The target is a UPAR/Ly6 domain-containing protein from Eutheria.

Target sequence: MSLLFLLGIASLVWTSNGEFQKRLTEPTVFCYECTRYHLGLCYDGMRTCNLGNQQSCATENIYVLTVKGRSAYYYSKLSCMTNCEDGNILTFELRRELICCKHNNYCNIPIGS

Starting minibinder sequence: GPNYIRLKSLEEWEAAYQIYKAKMDGYYALEDEGGMSGRELFELVEEDEEAQYYLQLLEDYYDRVIAPQQ

Folding the sequences together gives this model.
């Protein structure tokens, strides 16, 4: 009791709040999370993230523009993305194809090569 | 080290993947540190004969075994 006075009271005070109860009734959508995904595997270990407000599951397919002008697949990034919009973004020497979904858990699976 | 002609099992796939991943970790670190662009790195990897050997093995197995199950 006494030792817990010095540490436990402060810990108990700041660790207890009512916000936990409101989250139990909200639906949650899970997405894959991976920094580099290639050949069916995630280099940094596949993880999950939960969609927050204004987020979607995202697949970002990254292509390199070769010297011959062809678009060659490089890898994919999987994430929970705020304000995700389908489209293609051309940057210097790269094309990024963004695909968004939020209707099913784990919907951000890369499709083919 | 192993001398594959074609990967025949998930165990062989995992072994080949670890070798390929070890090489790619080095390349990705260079890109992440800003020392090389994604295009420059991709072109260097294409010239790495060992990386390309394992890549073709992994792609062949993925197309035959992994992709059809998804």
């Amino acid at each position: 009791m006494s030792l817990l006075f010095l540490l436990g009271i402060a810990s108990l005070v700041w660790t207890s709040n009512g916000e936990f109860q409101k989250r139990l009734t909200e639906p949650t959508v899970f997405c894959y999370e991976c920094t580099r995904y290639h050949l069916g595997l995630c280099y940094d270990g596949m993880r999950t993230c939960n969609l927050g407000n204004q987020q979607s599951c995202a697949t970002e397919n990254i292509y390199v523009l070769t010297v011959k002008g062809r678009s060659a697949y490089y890898y994919s990034k999987l994430s929970c993305m705020t304000n995700c919009e389908d489209g293609n973004i051309l940057t210097f020497e790269l094309r990024r194809e963004l695909i968004c979904c939020k209707h099913n858990n784990y919907c951000n699976i890369p499709i083919g090569s | 080290g192993p001398n594959y002609i074609r990967l025949k099992s998930l165990e062989e796939w995992e072994a080949a993947y670890q070798i390929y991943k070890a090489k790619m970790d080095g390349y990705y670190a260079l890109e992440d540190e800003g020392g090389m662009s994604g295009r420059e790195l991709f072109e260097l990897v294409e010239e790495d004969e060992e990386a390309q050997y394992y890549l073709q093995l992994l792609e062949d197995y993925y197309d035959r075994v992994i992709a059809p199950q998804q």

All the structures and binding outcomes that follow are computed predictions rather than measurements.

## Trial 1: position 17

Is swapping Y to Q at position 17 of the binder likely to hurt its interaction with the target?

No, it is predicted to help greatly. The starting design has no reliable placement on the target, whereas this variant settles with Q17, in helix 1, against the target's L41. A slim, flexible side chain may fit where a bulky ring does not. This variant becomes the running best.

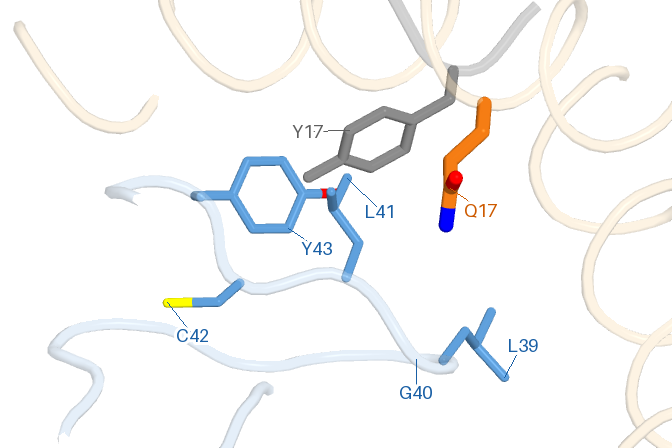
Y to Q at position 17 near target residues L39, L41 and Y43, with the old side chain gray, the new one orange and the target's residues blue. Here and below, any dashes link polar atoms that lie close in one sampled model; only those that persist from model to model count as bonds in the text.

## Trial 2: positions 28 and 38

Do Y to F at position 28 and G to P at position 38 together count as a gain, a loss or neutral for binding?

A predicted gain, and both swaps carry forward. In helix 1, F28 keeps the tyrosine's contacts with target residues R36, Y43 and Y74 and adds Y75. In helix 2, G38 only grazes the target's Y74, while P38 rests against both Y74 and L94. Binder R39 also reaches target V67, though binder L41 leaves target Y74. Both swaps plausibly improve nonpolar packing, but their contributions cannot be separated.

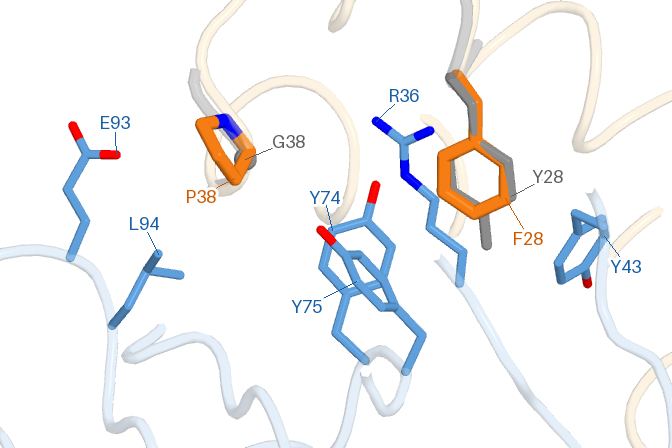
Y to F at position 28 and G to P at position 38, with target residues R36, Y43, Y74, Y75 and L94.

## Trial 3: position 55

Is the variant with L to E at position 55 worse at binding than the running best?

No, they are predicted to be comparable. In helix 3, L55 brushes the target's H38 and L39, and E55 sits more firmly against H38. However, binder Q17 loses target L41, and binder E46 loses its salt bridge to target R70. These changes may offset one another, and the swap is not kept.

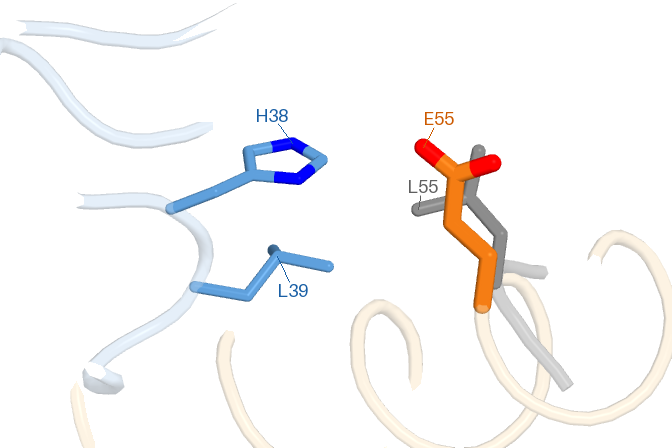
L to E at position 55, beside the target's H38 and L39.

## Trial 4: positions 13 and 28

Are W to I at position 13 and F to E at position 28 likely to hurt the interaction?

Yes, the predicted harm is large. In the running best, W13 lies against target L39, and F28 against target R36, Y43, Y74 and Y75. With both helix 1 rings replaced, no dependable bound arrangement emerges. Burying a charge among tyrosines may be costly, even near an arginine, but neither swap can be blamed alone. Both are dropped.

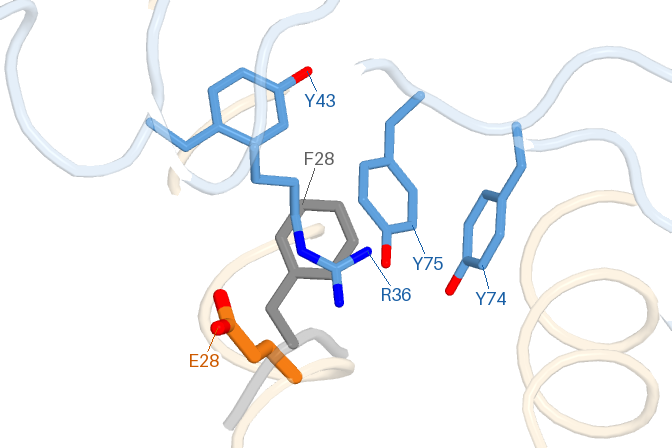
F to E at position 28, among the target's R36, Y43, Y74 and Y75.

## Trial 5: position 13

Would you label W to F at position 13 a gain, a loss or neutral for binding?

A computed gain, and F13 joins the running best. The smaller ring only skims the target's L39, where tryptophan makes fuller contact, so the benefit seems indirect. Binder Q17 gains a hydrogen bond to the backbone of target L39, binder Y62 meets target G112, and binder D63 hydrogen-bonds to target S113, although binder R39 loses target V67. Less bulk may let helices 1 and 3 seat better.

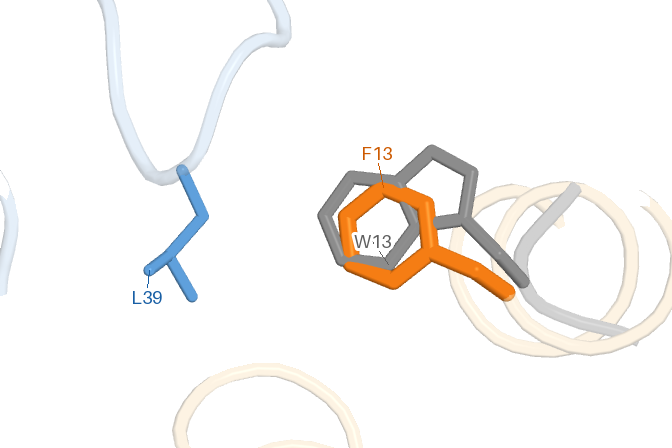
W to F at position 13, beside the target's L39.

## Trial 6: position 62

Does Y to F at position 62 make a worse binder than the running best?

No, their modelled binding is similar. Either ring in helix 3 lies against the target's L39 and G112, suggesting that the hydroxyl adds little. The running best keeps Y62.

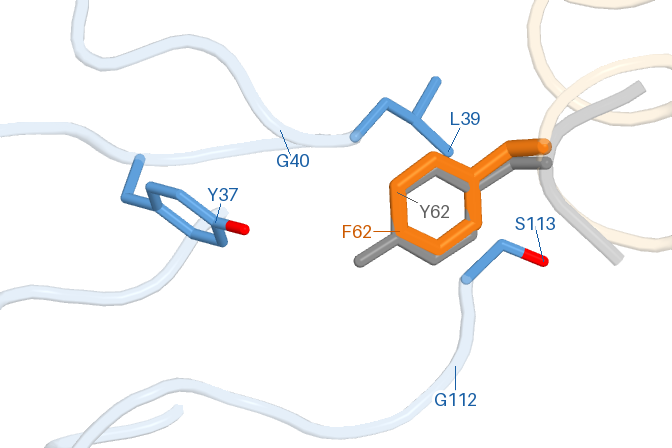
Y to F at position 62, with target residues including L39, G40 and G112.

## Trial 7: position 41

Would you expect L to M at position 41 of the binder to hurt the interaction?

No, it is predicted to stay about the same. Leucine and methionine are both nonpolar, and from this spot in helix 2 each makes only glancing contact with the target's Y74. The leucine stays.

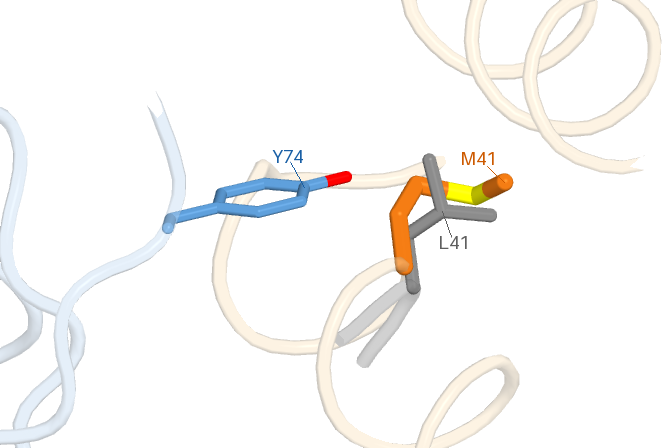
L to M at binder position 41, near the target's Y74.

## Trial 8: positions 55 and 63

Is pairing L to D at position 55 with D to N at position 63 a gain, a loss or neutral?

A predicted loss, so neither helix 3 swap is kept. D55 trades leucine's light contact with target H38 and L39 for a hydrogen bond to H38. N63 gives up the aspartate's hydrogen bond to target S113 and finds no lasting partner. The lost bond may matter, as may a charge near the target's nonpolar L39, but this trial cannot tell them apart.

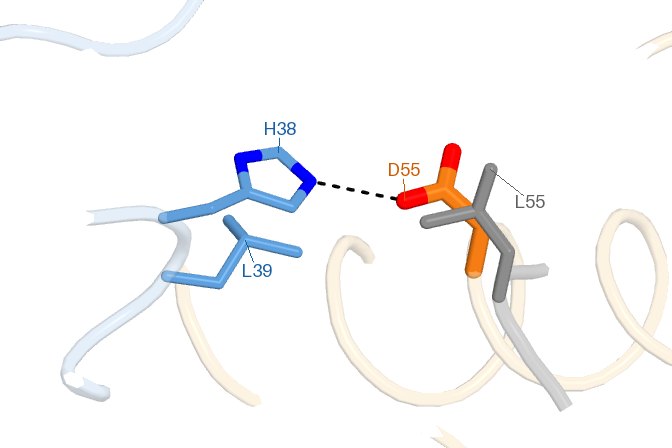
L to D at position 55, beside the target's H38 and L39.

## Trial 9: positions 62 and 67

Is the variant with Y to F at position 62 and A to Y at position 67 worse at binding than the running best?

Yes, it is predicted to be worse, and both swaps are dropped. F62 still meets target L39 but exchanges G112 for G40. Farther along helix 3, A67 grazes target G112, whereas Y67 leans on target I111. Binder D63 also loses its hydrogen bond to target S113. Since F62 alone is neutral in trial 6, the bulky Y67 is the likelier cause, perhaps by displacing the end of the helix.

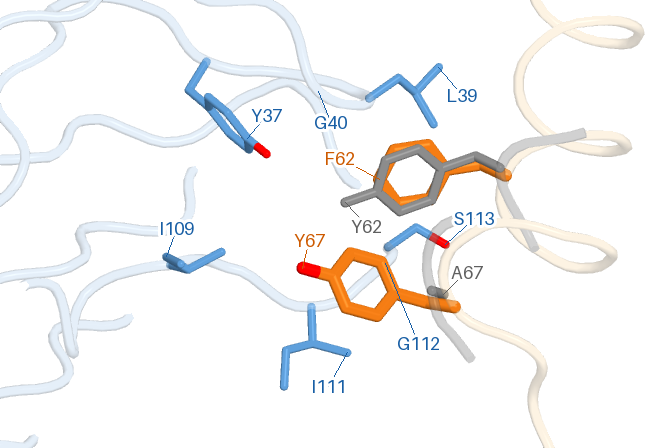
Y to F at position 62 and A to Y at position 67, with target residues L39, G40, I111, G112 and S113.

## Trial 10: position 24

Is M to D at position 24 likely to weaken the interaction?

Yes, the prediction is far worse. M24, in helix 1, rests against the target's Y43, and with aspartate the binder can no longer be placed reliably. A short, charged side chain is probably a poor substitute for a long, nonpolar one beside this ring. M24 stays.

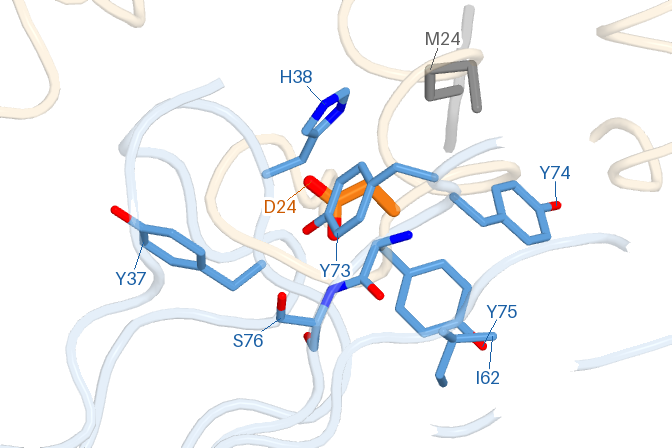
M to D at position 24, overlaid on the earlier design's pose, with target residues including Y37, H38, Y73, Y74 and Y75.

## Trial 11: position 21

How would you label K to L at position 21: gain, loss or neutral?

A large predicted loss, so K21 stays. Both side chains reach from helix 1 to the target's L41 and Y43, and the variant even adds a contact between binder Y20 and target Y43. The contacts do not explain the drop.

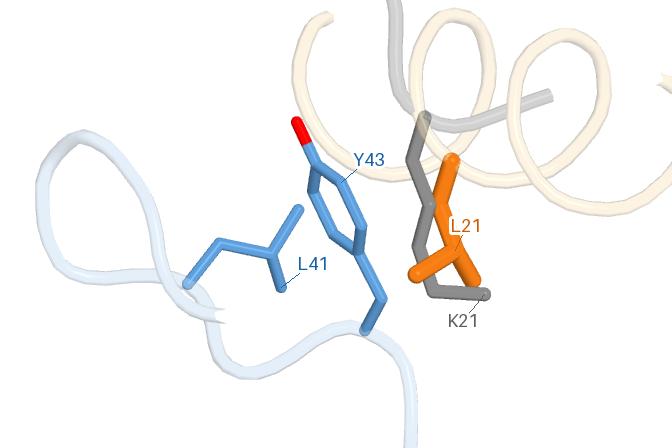
K to L at position 21, beside the target's L41 and Y43.

## Trial 12: positions 22 and 33

With A to E at position 22 and E to K at position 33, is binding worse than in the running best?

No, it is computed to be comparable. Neither helix 1 position holds a lasting contact with the target before or after, which probably explains why the charge changes are tolerated. Neither carries forward.

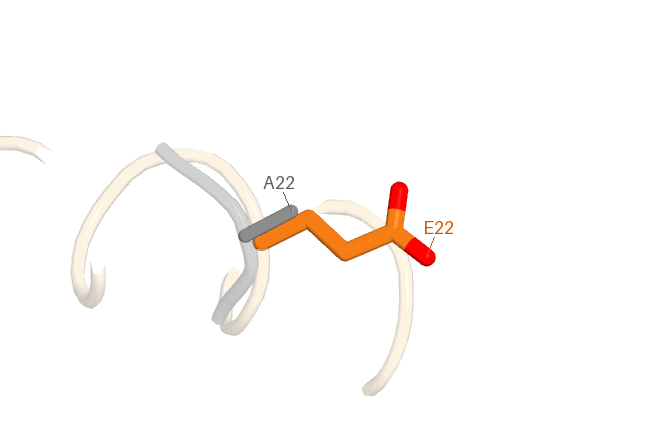
A to E at position 22, with no target residue near enough to show.

## Trial 13: position 39

Is R to Q at position 39 likely to harm the interaction?

No, little change is predicted. Like arginine, glutamine reaches from helix 2 to the target's V64 and E93 and hydrogen-bonds to the backbone of target L65. Length and hydrogen bonding seem to matter more than positive charge. The running best retains R39.

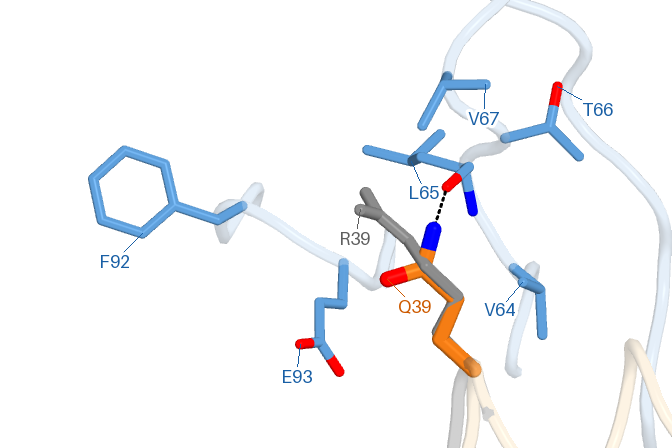
R to Q at position 39, with target residues including V64, L65 and E93.

## Trial 14: position 28

Does F to M at position 28 count as a gain, a loss or neutral?

Neutral, by prediction, and F28 stays. Methionine keeps the contacts with target R36, Y43 and Y74 but misses Y75. Binder E31 and L41 pick up target Y74, while binder M24 loses target Y43 and binder R39 loses target V64. The site appears to accept a sizeable nonpolar side chain with or without a ring.

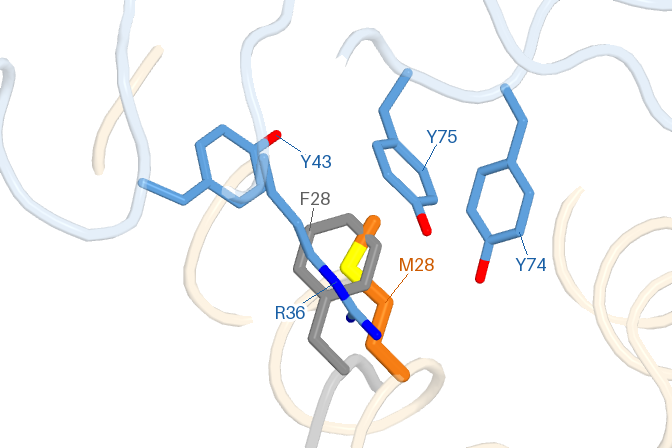
F to M at position 28, among the target's R36, Y43, Y74 and Y75.

## Trial 15: positions 24 and 43

Is the variant with M to Y at position 24 and E to F at position 43 a poorer binder than the running best?

Yes, it is predicted to be much poorer. Y24 lacks methionine's contact with target Y43. In helix 2, binder E43 brushes target V67, whereas F43 lies against target V64 and T66. Binder Y20 and L41 gain target Y43 and Y74 respectively, but binder F28 loses target Y74 and Y75, and binder Y62 loses target G112. Added bulk at either site may shift the interface, and neither swap is kept.

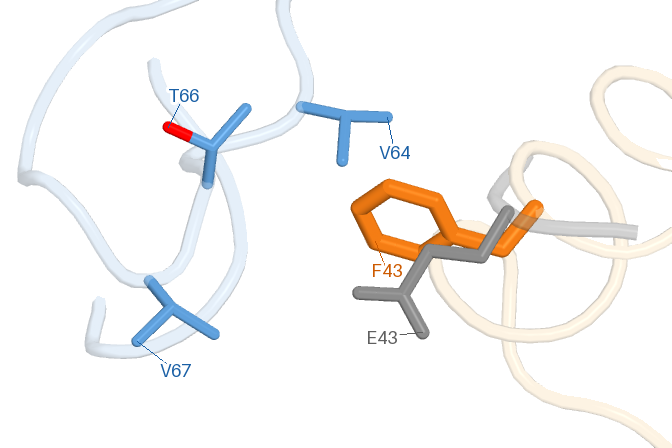
E to F at binder position 43, near the target's V64, T66 and V67.

## Trial 16: position 17

Would Q to K at position 17 be likely to hurt the interaction?

No, it is expected to stay much the same. Lysine loses glutamine's hydrogen bond to the backbone of target L39 but still lies against target L41. That bond therefore seems dispensable, and the gain in trial 1 may owe more to replacing the ring with a flexible chain. Q17 stays.

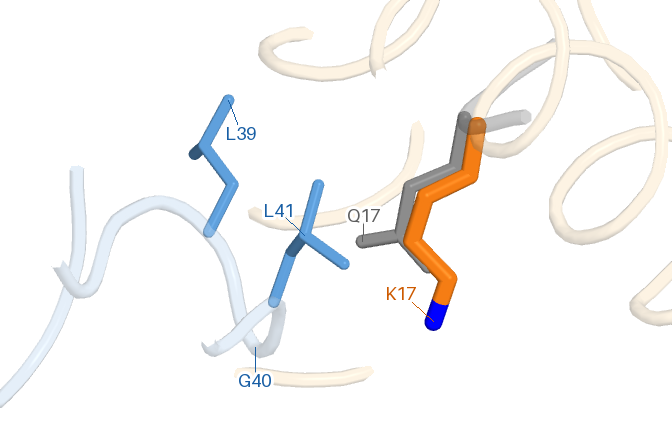
Q to K at position 17, beside the target's L39, G40 and L41.

## Trial 17: position 24

Is M to I at position 24 a gain, a loss or neutral for binding?

A large computed loss, so M24 remains. Isoleucine still meets target Y43, though binder Y62 loses target G112. Contact with Y43 cannot be the whole story, since trial 14 loses it without a predicted penalty. Methionine's flexible, unbranched shape may help helix 1 seat in a way that aspartate, tyrosine and isoleucine do not.

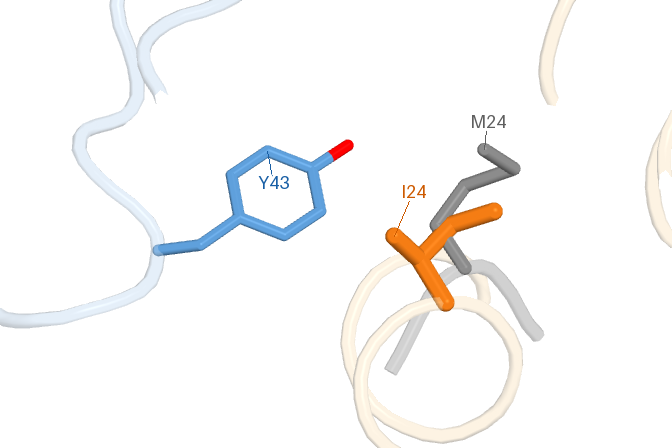
M to I at position 24, beside the target's Y43.

## Trial 18: position 32

Does D to E at position 32 leave binding worse than in the running best?

No, the two are predicted to be comparable. Either acid forms a salt bridge from helix 1 to the target's R36, whose flexible side chain probably accommodates the extra length. Binder L41 also gains contact with target Y74, with no evident benefit. D32 stays.

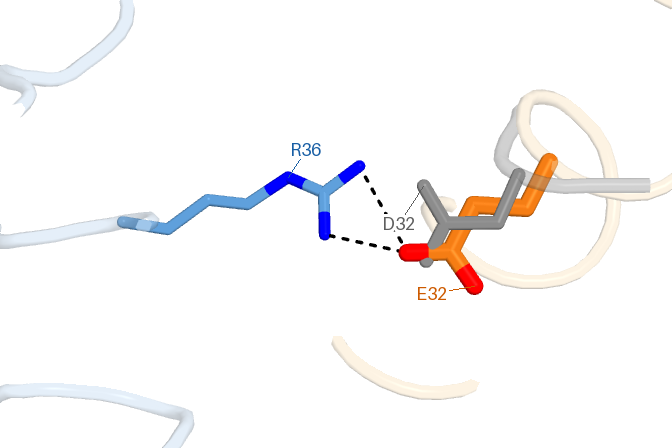
D to E at position 32, beside the target's R36.

## What the predictions favor

The best design overall comes from trial 5 and is predicted to bind far better than the start. It carries W to F at position 13, Y to Q at position 17, Y to F at position 28 and G to P at position 38.

Its sequence: GPNYIRLKSLEEFEAAQQIYKAKMDGYFALEDEGGMSPRELFELVEEDEEAQYYLQLLEDYYDRVIAPQQ

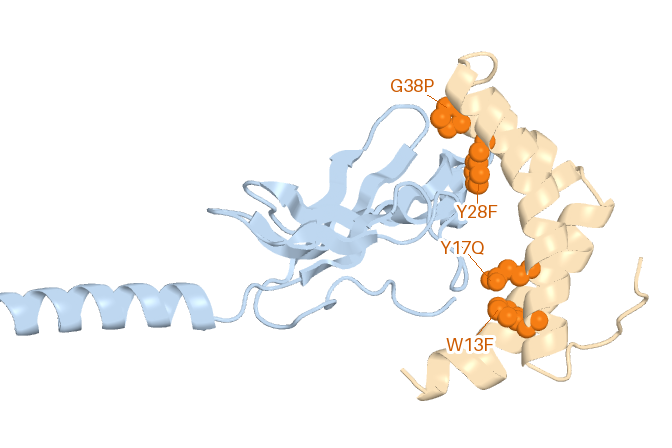
The final complex, with the target pale blue, the binder pale orange and the side chains that differ from the start as orange spheres.

On binder helix 1, the predictions favor flexible Q or K at position 17 against target L41, lysine at 21 against target L41 and Y43, and methionine at 24 beside target Y43. Position 28 suits nonpolar F or M among the target's tyrosines, and position 32 takes either acid opposite target R36. At 13, phenylalanine is preferred to tryptophan.

On helix 2, the favored design sets P38 against target L94, and either R or Q at 39 can bond to the backbone of target L65. Binder F42 lies against target V64, A72 and Y74, and binder E46 pairs with target R70, though neither is varied. On helix 3, E59 and an aromatic residue at 62 cover target L39, while D63 hydrogen-bonds to target S113.

The predictions argue against tyrosine at binder position 17, leucine at 21, and aspartate or isoleucine at 24. They also disfavor the binder pairs I13 with E28, Y24 with F43, D55 with N63, and F62 with Y67. Side chains that preserve the fit of all three helices appear to matter more than any single added contact.